# Reading a designed interface: a minibinder against a NifU-like domain, edit by edit

The target is a NifU N-terminal domain-containing protein from a Microgenomates group bacterium, annotated as part of a NIF system for FeS cluster assembly. Proteins of the NifU family serve as scaffolds on which iron-sulfur clusters are built. The sequence used here may be one domain of a longer protein.

Target sequence: MDLYKELLIDHWKNPRNFKRLKRATSRVKLVNPLCGDKMTLELKVENGEIADVGFSGTGCIISQAAGSLLTEEVRKLKKLDKICKIDEKEYFKILGTNVVPGRKKCALLAYQALKKALEGNGRQNT

The binder is a 77-residue minibinder with a first helix, two strands and a second helix.

Starting binder sequence: QSEAEKGIAEIKKRAEKLKKKGKIRNIDVEFDVKDGKLYAGAEYYYNEYNGEDDEEVDEFDDFVDDVVDEIYDAYNQ

This is the structural model for those sequences.
Amino acid sequence: MDLYKELLIDHWKNPRNFKRLKRATSRVKLVNPLCGDKMTLELKVENGEIADVGFSGTGCIISQAAGSLLTEEVRKLKKLDKICKIDEKEYFKILGTNVVPGRKKCALLAYQALKKALEGNGRQNT
Amino acid sequence: QSEAEKGIAEIKKRAEKLKKKGKIRNIDVEFDVKDGKLYAGAEYYYNEYNGEDDEEVDEFDDFVDDVVDEIYDAYNQ
């Protein structure tokens, strides 16, 4: 449990891939007005692979740490086919925790942004 | 009509204008006040070849942020 909290705090304080991309192939902005969370997630996809990934915005500790953890995993997986297979169960494994019900929407913001960004990179939701 | 509903409607209007220009593809704005929650999502697809920043998209992003802040402040009075 202490390792889990340290992981989230580390990714909140030192977010990986916290940047805007100059040449994104897709850009998704999601907001939650009730929590004030705002997240932009950008992908650069080349030949079915992630060439670059970034996220930016403001939000709670959980949403920001999740953005960092998720984009780090996206970069490790690199292949769009593998990244598109991340479901909600695998996402929470990436976060390393079960999120309490009241914070599930904050935790899912980054995941929803990734799903929509993948749709924009030629994977139409048909 | 609430300020939240007016802000969401303006977001949708501006998003449609950008969609017609091919600057964004999808927008998903969810608005649910009946459950004591207000949720809005906006989605952008940047499909310009050069991938450079676009002033109209940036201005739209800023407007969305302003509406979100307005709704958040009203909800947390």
């Amino acid at each position: 449990m202490d390792l889990y909290k340290e992981l989230l705090i580390d990714h909140w304080k030192n977010p990986r891939n916290f940047k805007r991309l100059k040449r994104a192939t897709s850009r998704v902005k999601l907001v939650n007005p009730l929590c004030g969370d705002k997240m932009t997630l950008e992908l650069k996809v080349e030949n079915g692979e992630i060439a670059d990934v970034g996220f930016s915005g403001t939000g709670c500790i959980i949403s920001q740490a999740a953005g960092s953890l998720l984009t780090e995993e996206v970069r490790k997986l690199k292949k769009l086919d593998k990244i598109c297979k991340i479901d909600e169960k695998e996402y929470f494994k990436i976060l390393g925790t079960n999120v309490v019900p009241g914070r599930k929407k904050c935790a899912l913001l980054a995941y929803q942004a990734l799903k929509k960004a993948l749709e924009g990179n030629g994977r139409q939701n048909t | 009509q609430s300020e939240a509903e007016k802000g969401i409607a303006e977001i949708k209007k501006r998003a449609e204008k950008l969609k017609k220009k091919g600057k964004i593809r999808n927008i998903d704005v969810e608005f649910d006040v009946k459950d004591g929650k207000l949720y809005a999502g906006a989605e952008y697809y940047y499909n310009e070849y050069n991938g450079e920043d676009d002033e109209e998209v940036d201005e739209f992003d800023d407007f969305v942020d302003d509406v979100v802040d307005e709704i958040y402040d009203a909800y947390n009075q």

The site on the target combines strand residues 25 to 44, the loop around R20 to A24, and a helix carrying K116, A117, E119 and G120. It is rich in lysine and arginine, with greasy spots at V31, P33 and L34. In the starting design, strand 2 of the binder pairs with the target's strand around R27 and K29, while helix 2 lies across K29, V31, P33 and K38.

Every structure and every verdict below comes from computation, and no experiment stands behind any of them. Each mutant is compared with the best design so far, which at first is the starting design.

1. What happens when K37D, D53M, D61Y and N76I go in together, touching strand 2, the following loop and helix 2? The mutant is predicted to be strongly deleterious, so the starting design stays. Binder K37 rests on target L34 with K105, another positive charge, nearby. D53 forms a salt bridge with R27, D61 packs on K29, and N76 only grazes L34. The model finds no clear placement for the new side chains. A likely cost is the loss of two acids, D53 and D61, that face basic target residues, though the four edits cannot be separated.

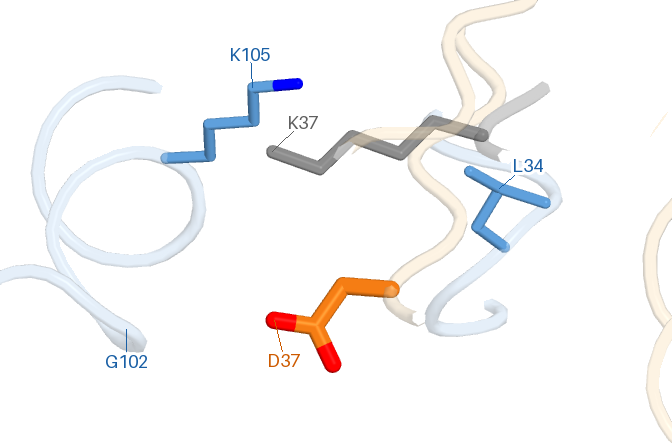
K37D in strand 2, near target residues L34, G102 and K105, with the old side chain gray, the new one orange and the target blue; the mutant is laid onto the earlier design's pose. Each close-up shows one of several predicted models, with close polar atoms joined by dashes; the text goes by what most predictions agree on, which may be fewer bonds.

2. Can the binder's edge near the target's helix take D28W in strand 1 and E43Q in strand 2? This pair is computed to be unfavorable, and the best design so far is unchanged. D28 makes a salt bridge with K116. E43 packs on V28 and K116 but also sits close to E119, which shares its negative charge. The mutant's own contacts cannot be read with confidence. Tryptophan is far bulkier than aspartate and may not fit here, but the result belongs to the pair.

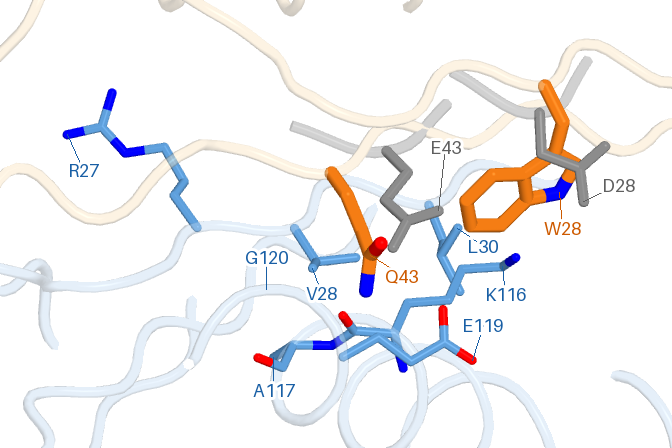
D28W and E43Q near target residues R27, V28, L30, K116, A117, E119 and G120, with the mutant laid onto the earlier design's pose.

3. How do N50Y, E52D and D58M fare where the binder's loop runs into helix 2? Together they are predicted to be strongly deleterious, and the starting design remains the reference. Before the change, N50 brushes R23, E52 forms a salt bridge with R23, and D58 forms one with R27. The model gives no dependable view of what replaces them. E52D keeps its negative charge on a shorter side chain, whereas D58M gives its charge up, which probably hurts opposite an arginine.

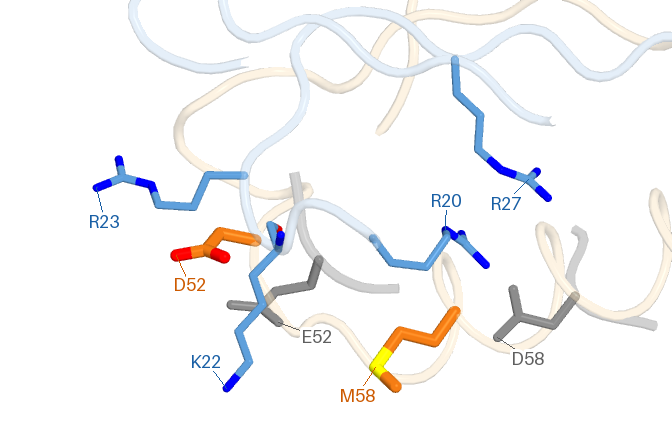
E52D and D58M near target residues R20, K22, R23 and R27.

4. What does one small step in size do in the middle of strand 2, with A42V alone? It is computed to be unfavorable, so alanine stays for now. A42 pairs with target K29 through a hydrogen bond between the two backbones, a contact that does not depend directly on the side chain. The valine version has no trustworthy modelled placement, and the known contacts do not explain why it falls behind.

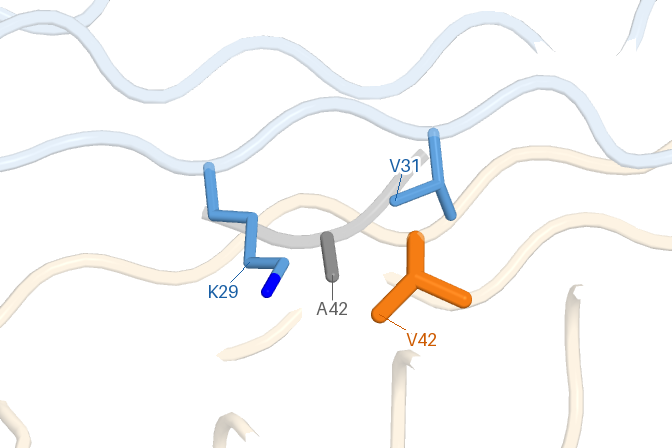
A42V near target residues K29 and V31.

5. Would strand 2 accept K37W, L38K and Y46L? As a set they are predicted to be deleterious, and nothing is carried forward. K37 packs on L34, L38 packs on P33 and L34, and Y46 packs on A24 and R27. No reliable contacts emerge for the replacements. L38K puts a charged side chain where a greasy one met greasy neighbors, a plausible part of the loss, but the other two edits may share the blame.

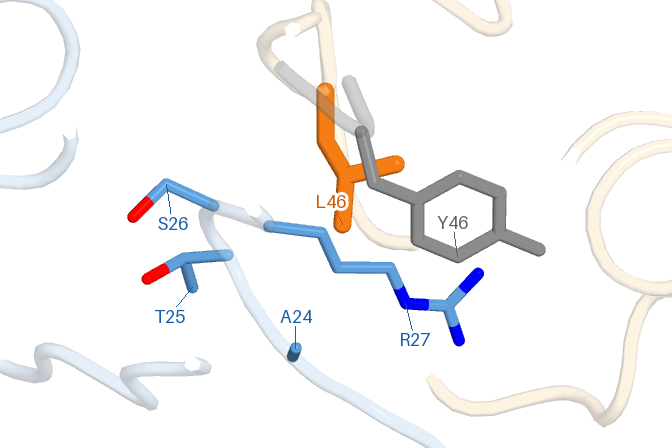
Y46L near target residues A24, T25, S26 and R27.

6. What if R25L in strand 1 joins A42V and E43A in strand 2? This trio is computed to be favorable and becomes the best design so far. R25's side chain had bonded to the backbone of G120, while L25 holds no steady contact. V42 keeps the backbone pairing with K29, and A43 still packs on K116. The whole pose shifts: L38 now packs on K105 and Y39 on Q112, while V68 loses V31, P33 and K38. Removing E43's negative charge from beside E119 may help, although E43Q also did that in a losing pair. A42V lost when tried alone, so the gain belongs to the combination.

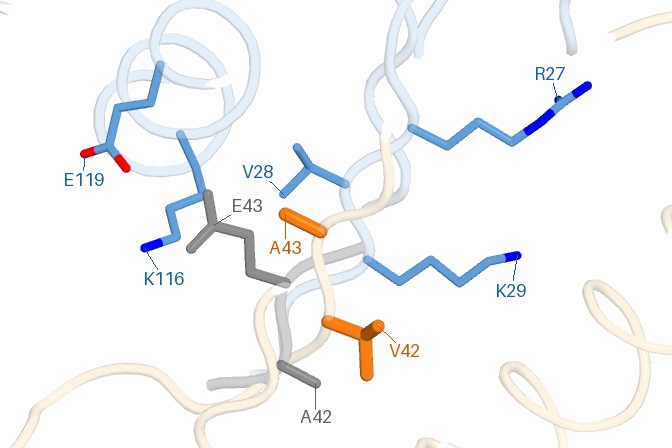
A42V and E43A near target residues R27, V28, K29, K116 and E119.

7. Does strand 2 need an aromatic ring at position 44, or will Y44M do? The edit is predicted to be neutral, and the best design so far keeps its tyrosine. Y44 pairs backbone to backbone with R27 and packs on R27 and K29. M44 preserves the pairing and the packing on R27 but drops K29, while D61 gains contact with R27. Methionine is also long and largely nonpolar, which may be enough here.

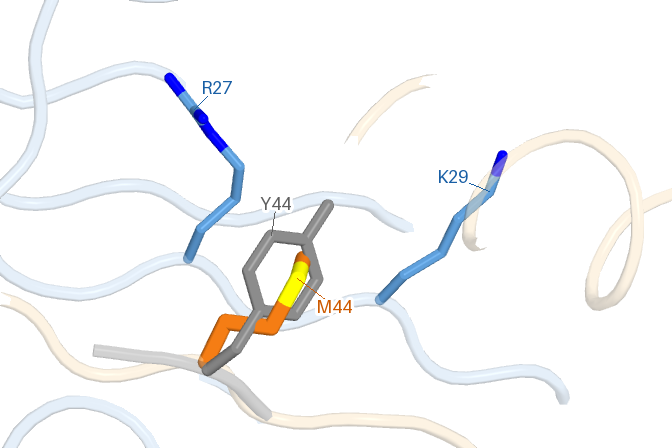
Y44M near target residues R27 and K29.

8. How does the sheet respond to E30Q in strand 1 and Y39E in strand 2? The double mutant is computed to be unfavorable, so both edits are dropped. E30 has no steady contact, and Q30 merely grazes K116. Y39 packs on N32, L108, L109 and Q112, and its side chain bonds to the backbone of K105. E39 offers a salt bridge with K105 instead, and L38 loses its packing on K105. In this setting, one charge pair may not repay the loss of a large aromatic surface.

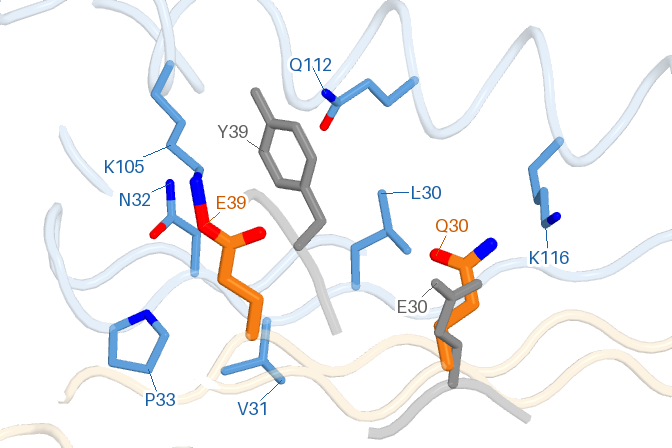
E30Q and Y39E near target residues L30, V31, N32, P33, K105, Q112 and K116.

9. Does Y44M behave differently when K13A is added on helix 1? The pair is predicted to make no real difference, and the best design so far stands. Neither K13 nor A13 has a steady contact with the target, so there is little there to gain or lose. M44 again keeps its backbone pairing and its packing on R27 while giving up K29. Nearby, Y46 loses a hydrogen bond to R27.

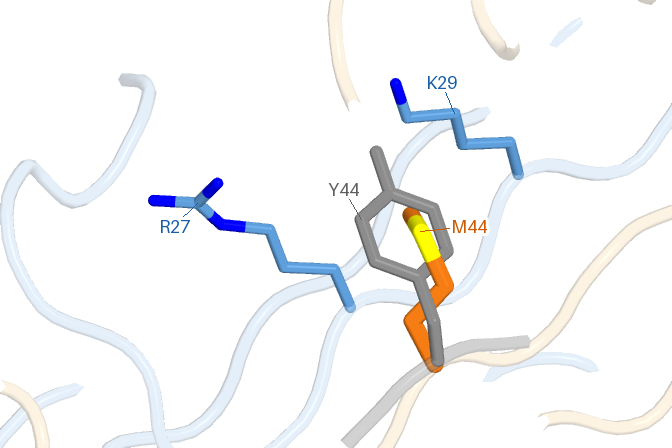
Y44M near target residues R27 and K29, in the mutant that also carries K13A.

10. Can the interface absorb D28E, Y44P, D69L and Y72L at once? The mutant is computed to be highly unfavorable and is set aside. D28 and D69 form salt bridges with K116 and K38. Y44 pairs with R27, and Y72 packs on V31, G36, D37 and K38 while its side chain bonds to the backbone of G36. The modelled replacements are too uncertain to interpret. Proline generally disrupts strand pairing, so Y44P is a reasonable suspect, though not an isolated one.

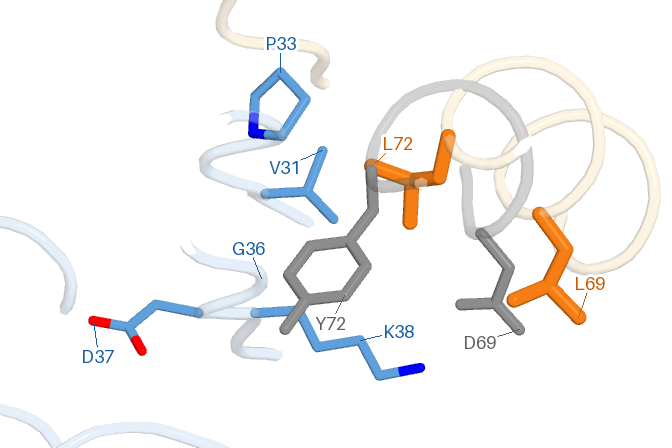
D69L and Y72L near target residues V31, P33, G36, D37 and K38.

11. What becomes of the far edge and helix 2 under Y46W, E52W, D65E and Y72K? The result is predicted to be strongly deleterious, leaving the best design so far in place. Y46 pairs with T25 and packs on T25 and R27, E52 grazes R23, D65 forms a salt bridge with K29, and Y72 covers V31, G36, D37 and K38. None of the new contacts can be assigned securely. Y72K sets a positive charge near K38, which likely repels it, but three other edits came along.

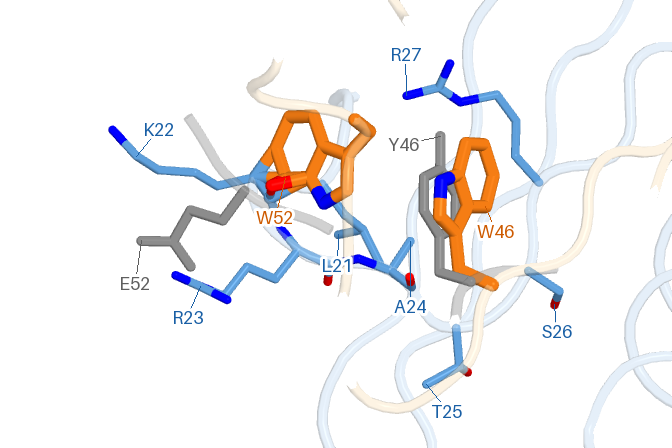
Y46W and E52W near target residues L21, K22, R23, A24, T25, S26 and R27.

12. How much does charge matter in E48K, D61Q and D69E, one edit in the loop and two on helix 2? The trio is computed to be highly unfavorable and goes no further. D61 loses salt bridges with R20 and K29, and Q61 packs on R27 instead. E69 keeps the salt bridge with K38 and adds one with K29, while residue 48 touches nothing before or after. The pose shifts, costing D28 its salt bridge with K116. E48K and D61Q both make the binder less negative, a probable handicap against so basic a surface.

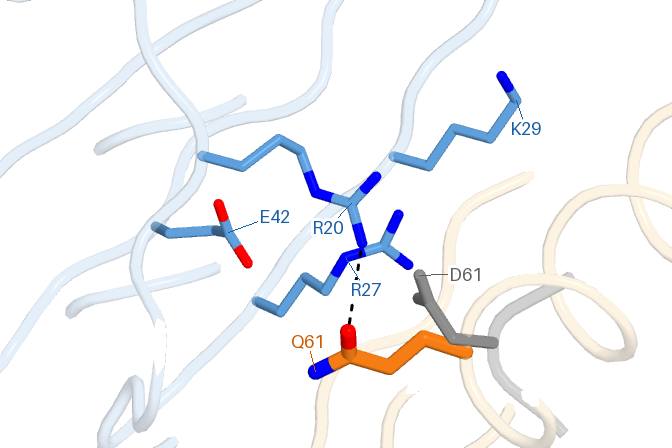
D61Q near target residues R20, R27, K29 and E42.

13. Where do D28H, L38M, A43R and Y44L leave the two strands? Far behind: the mutant is predicted to be strongly deleterious, and the best design so far holds. D28 forms a salt bridge with K116, A43 packs on that same lysine, L38 packs on K105, and Y44 pairs with R27. The model settles on no convincing arrangement for the new residues. A43R would bring a positive charge toward K116, an unpromising match, though its share of the loss is unknown.

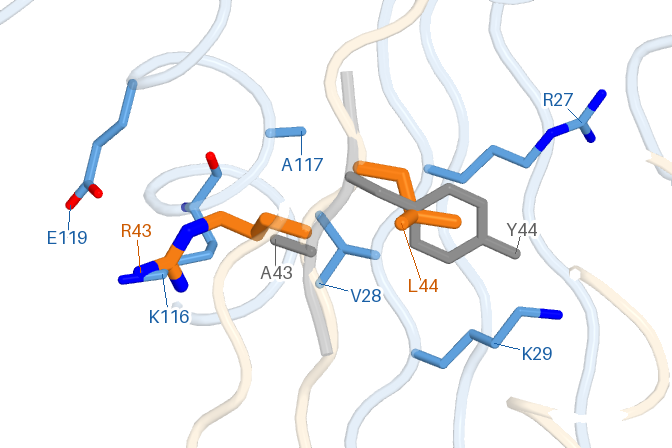
A43R and Y44L near target residues R27, V28, K29, K116, A117 and E119, with the mutant laid onto the earlier design's pose.

14. What do A43S, Y44F, G51D and Y72R do together? They are computed to be highly unfavorable, so none is kept. Some contacts look sound: F44 keeps its pairing and packing with R27, D51 gains a salt bridge with R23, and E30 gains one with K116. S43 only grazes its neighbors. R72 keeps V31 but loses G36 and D37, and its positive charge now sits close to K38. That repulsion is the likeliest visible problem, with lost packing by V64 and Y75 alongside it.

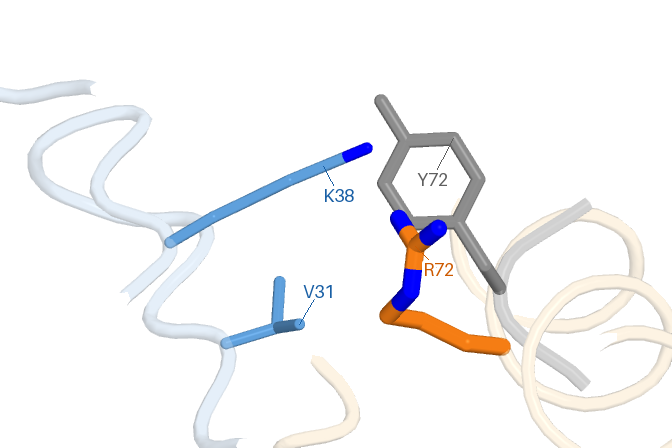
Y72R near target residues V31 and K38, with the old binder laid onto the new pose.

15. What if strand 2 takes L38F, Y39E and Y44M, with E48P in the loop beyond? This mutant is predicted to be beneficial, and all four edits are carried forward. F38 packs on V31 where L38 had packed on K105. E39 rests on P33, giving up Y39's wider contacts, and M44 keeps R27. P48 lightly touches R23 and Q124. Elsewhere E30 gains a salt bridge with K116, while D61 loses two, with R20 and K29. A greasy aromatic against V31 is a sensible match, but Y39E sat in a losing pair earlier, so no single edit earns the credit.

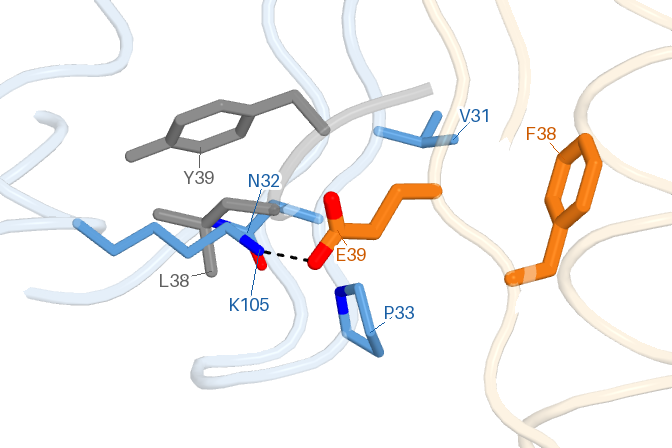
L38F and Y39E near target residues V31, N32, P33 and K105, with the old binder laid onto the new pose.

16. Do K34V in strand 1 and V42T in strand 2 sit well in this new background? The pair is computed to be unfavorable, and the best design so far keeps K34 and V42. K34 has no steady contact, and V34 only skims K105. T42 retains the backbone pairing with K29. The visible losses fall on neighbors: F38 no longer packs on V31, nor M44 on R27. Those lost contacts may account for the drop, though which edit causes them is unclear.

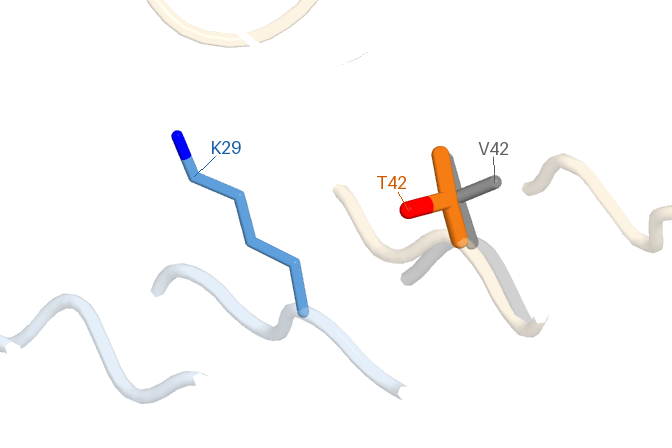
V42T near target residue K29.

17. What does a single small hydroxyl do in strand 2, with G41S? The edit is predicted to be beneficial and joins the best design so far. G41 lightly touches K29 and L30, and S41 does the same while also reaching K116. Around it, the backbone of G51 bonds to R23 and D69 packs on K38, while E52 loses its packing on R23. These shifts are modest and do not fully explain the gain.

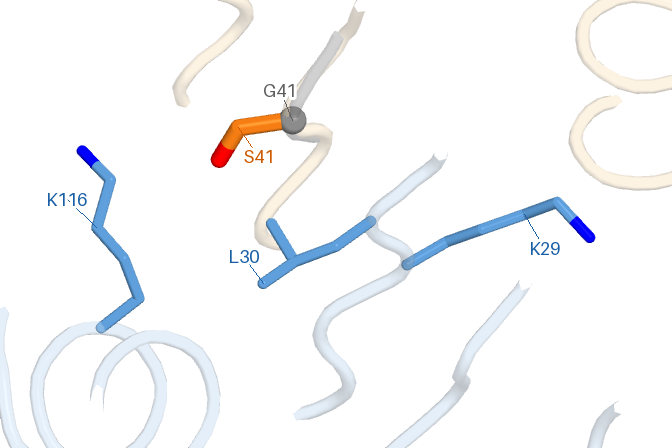
G41S near target residues K29, L30 and K116.

18. How do G51P in the loop and V68I on helix 2 work as a pair? They are computed to be favorable, and both are kept. P51 loses the backbone hydrogen bond to R23 and only brushes that residue. I68 packs on K29 and V31, just as V68 did, while Y46 loses contact with S26. Isoleucine offers slightly more greasy surface to V31, which may help, but the pair was not split.

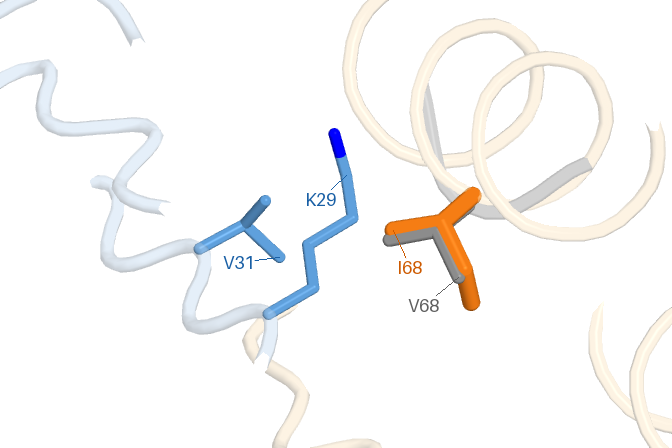
V68I near target residues K29 and V31.

19. Is the acid at position 28 needed, or can D28T replace it? The edit is predicted to be neutral, so the best design so far keeps D28. The aspartate forms a salt bridge with K116 but also lies near E119, a like charge. T28 has no steady contact, while S41 gains packing on L30 and K116. The attraction and repulsion lost together may roughly cancel.

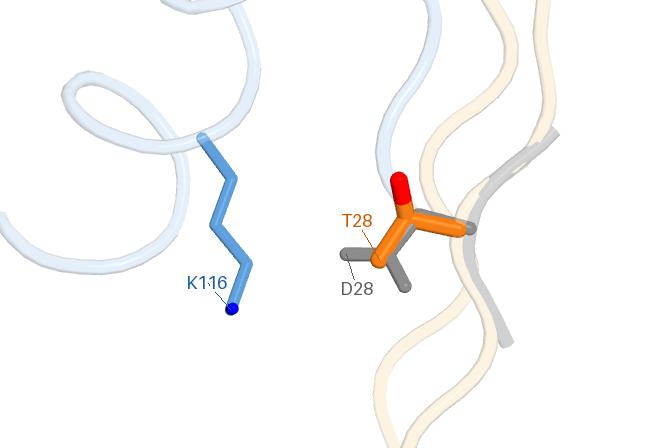
D28T near target residue K116.

The overall best is therefore the mutant with G51P/V68I, built on the earlier gains. It is predicted to be far better than the starting design, and its modelled interface is confident.

Final binder sequence: QSEAEKGIAEIKKRAEKLKKKGKILNIDVEFDVKDGKFEASVAMYYNPYNPEDDEEVDEFDDFVDDVIDEIYDAYNQ

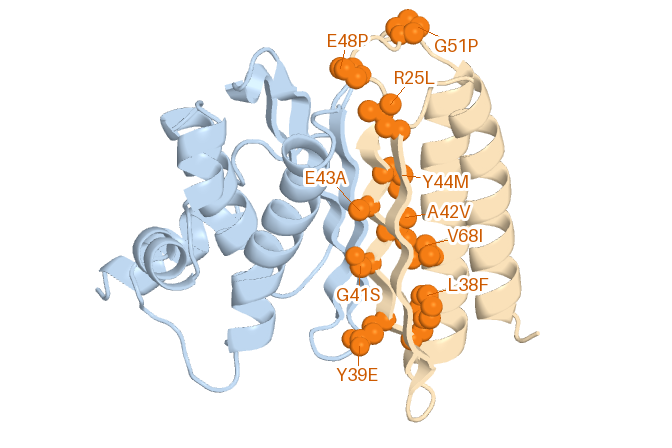
The whole final complex, with the target pale blue, the binder pale orange and the side chains that differ from the start shown as orange spheres.

What does this target want from a binder? The predictions favor negative charge facing its lysines and arginines. In the final model, D65 meets R27 and K29, D69 meets K29, D73 meets K38, and both D28 and E30 meet K116. Mutants that lost an acid at 53, 58, 61 or 69 all fell far behind, though always in company. Position 28 is more forgiving, since threonine alone was neutral there.

Between the charges, greasy side chains suit V31 and P33. Phenylalanine at 38 and isoleucine at 68 both arrived in winning groups, while lysine at 38 came in a losing one. Y72 spans V31, P33 and K38, and leucine, lysine and arginine there all appeared in heavily losing sets.

Strand 2 also needs its backbone pairing through positions 42, 44 and 46. Methionine works at 44, while proline is a poor prospect. Small residues look best at 41 and 43: serine at 41 helped on its own, and alanine at 43 came in a winning trio. Valine at 42 depends on its surroundings, as it lost alone yet belongs to the final design. Glutamate at 39 is similarly unsettled.

The main thing to avoid is added positive charge facing the target's own, as at 43 or 72. Those edits always came with others, so this remains a well-supported suspicion rather than a proven rule.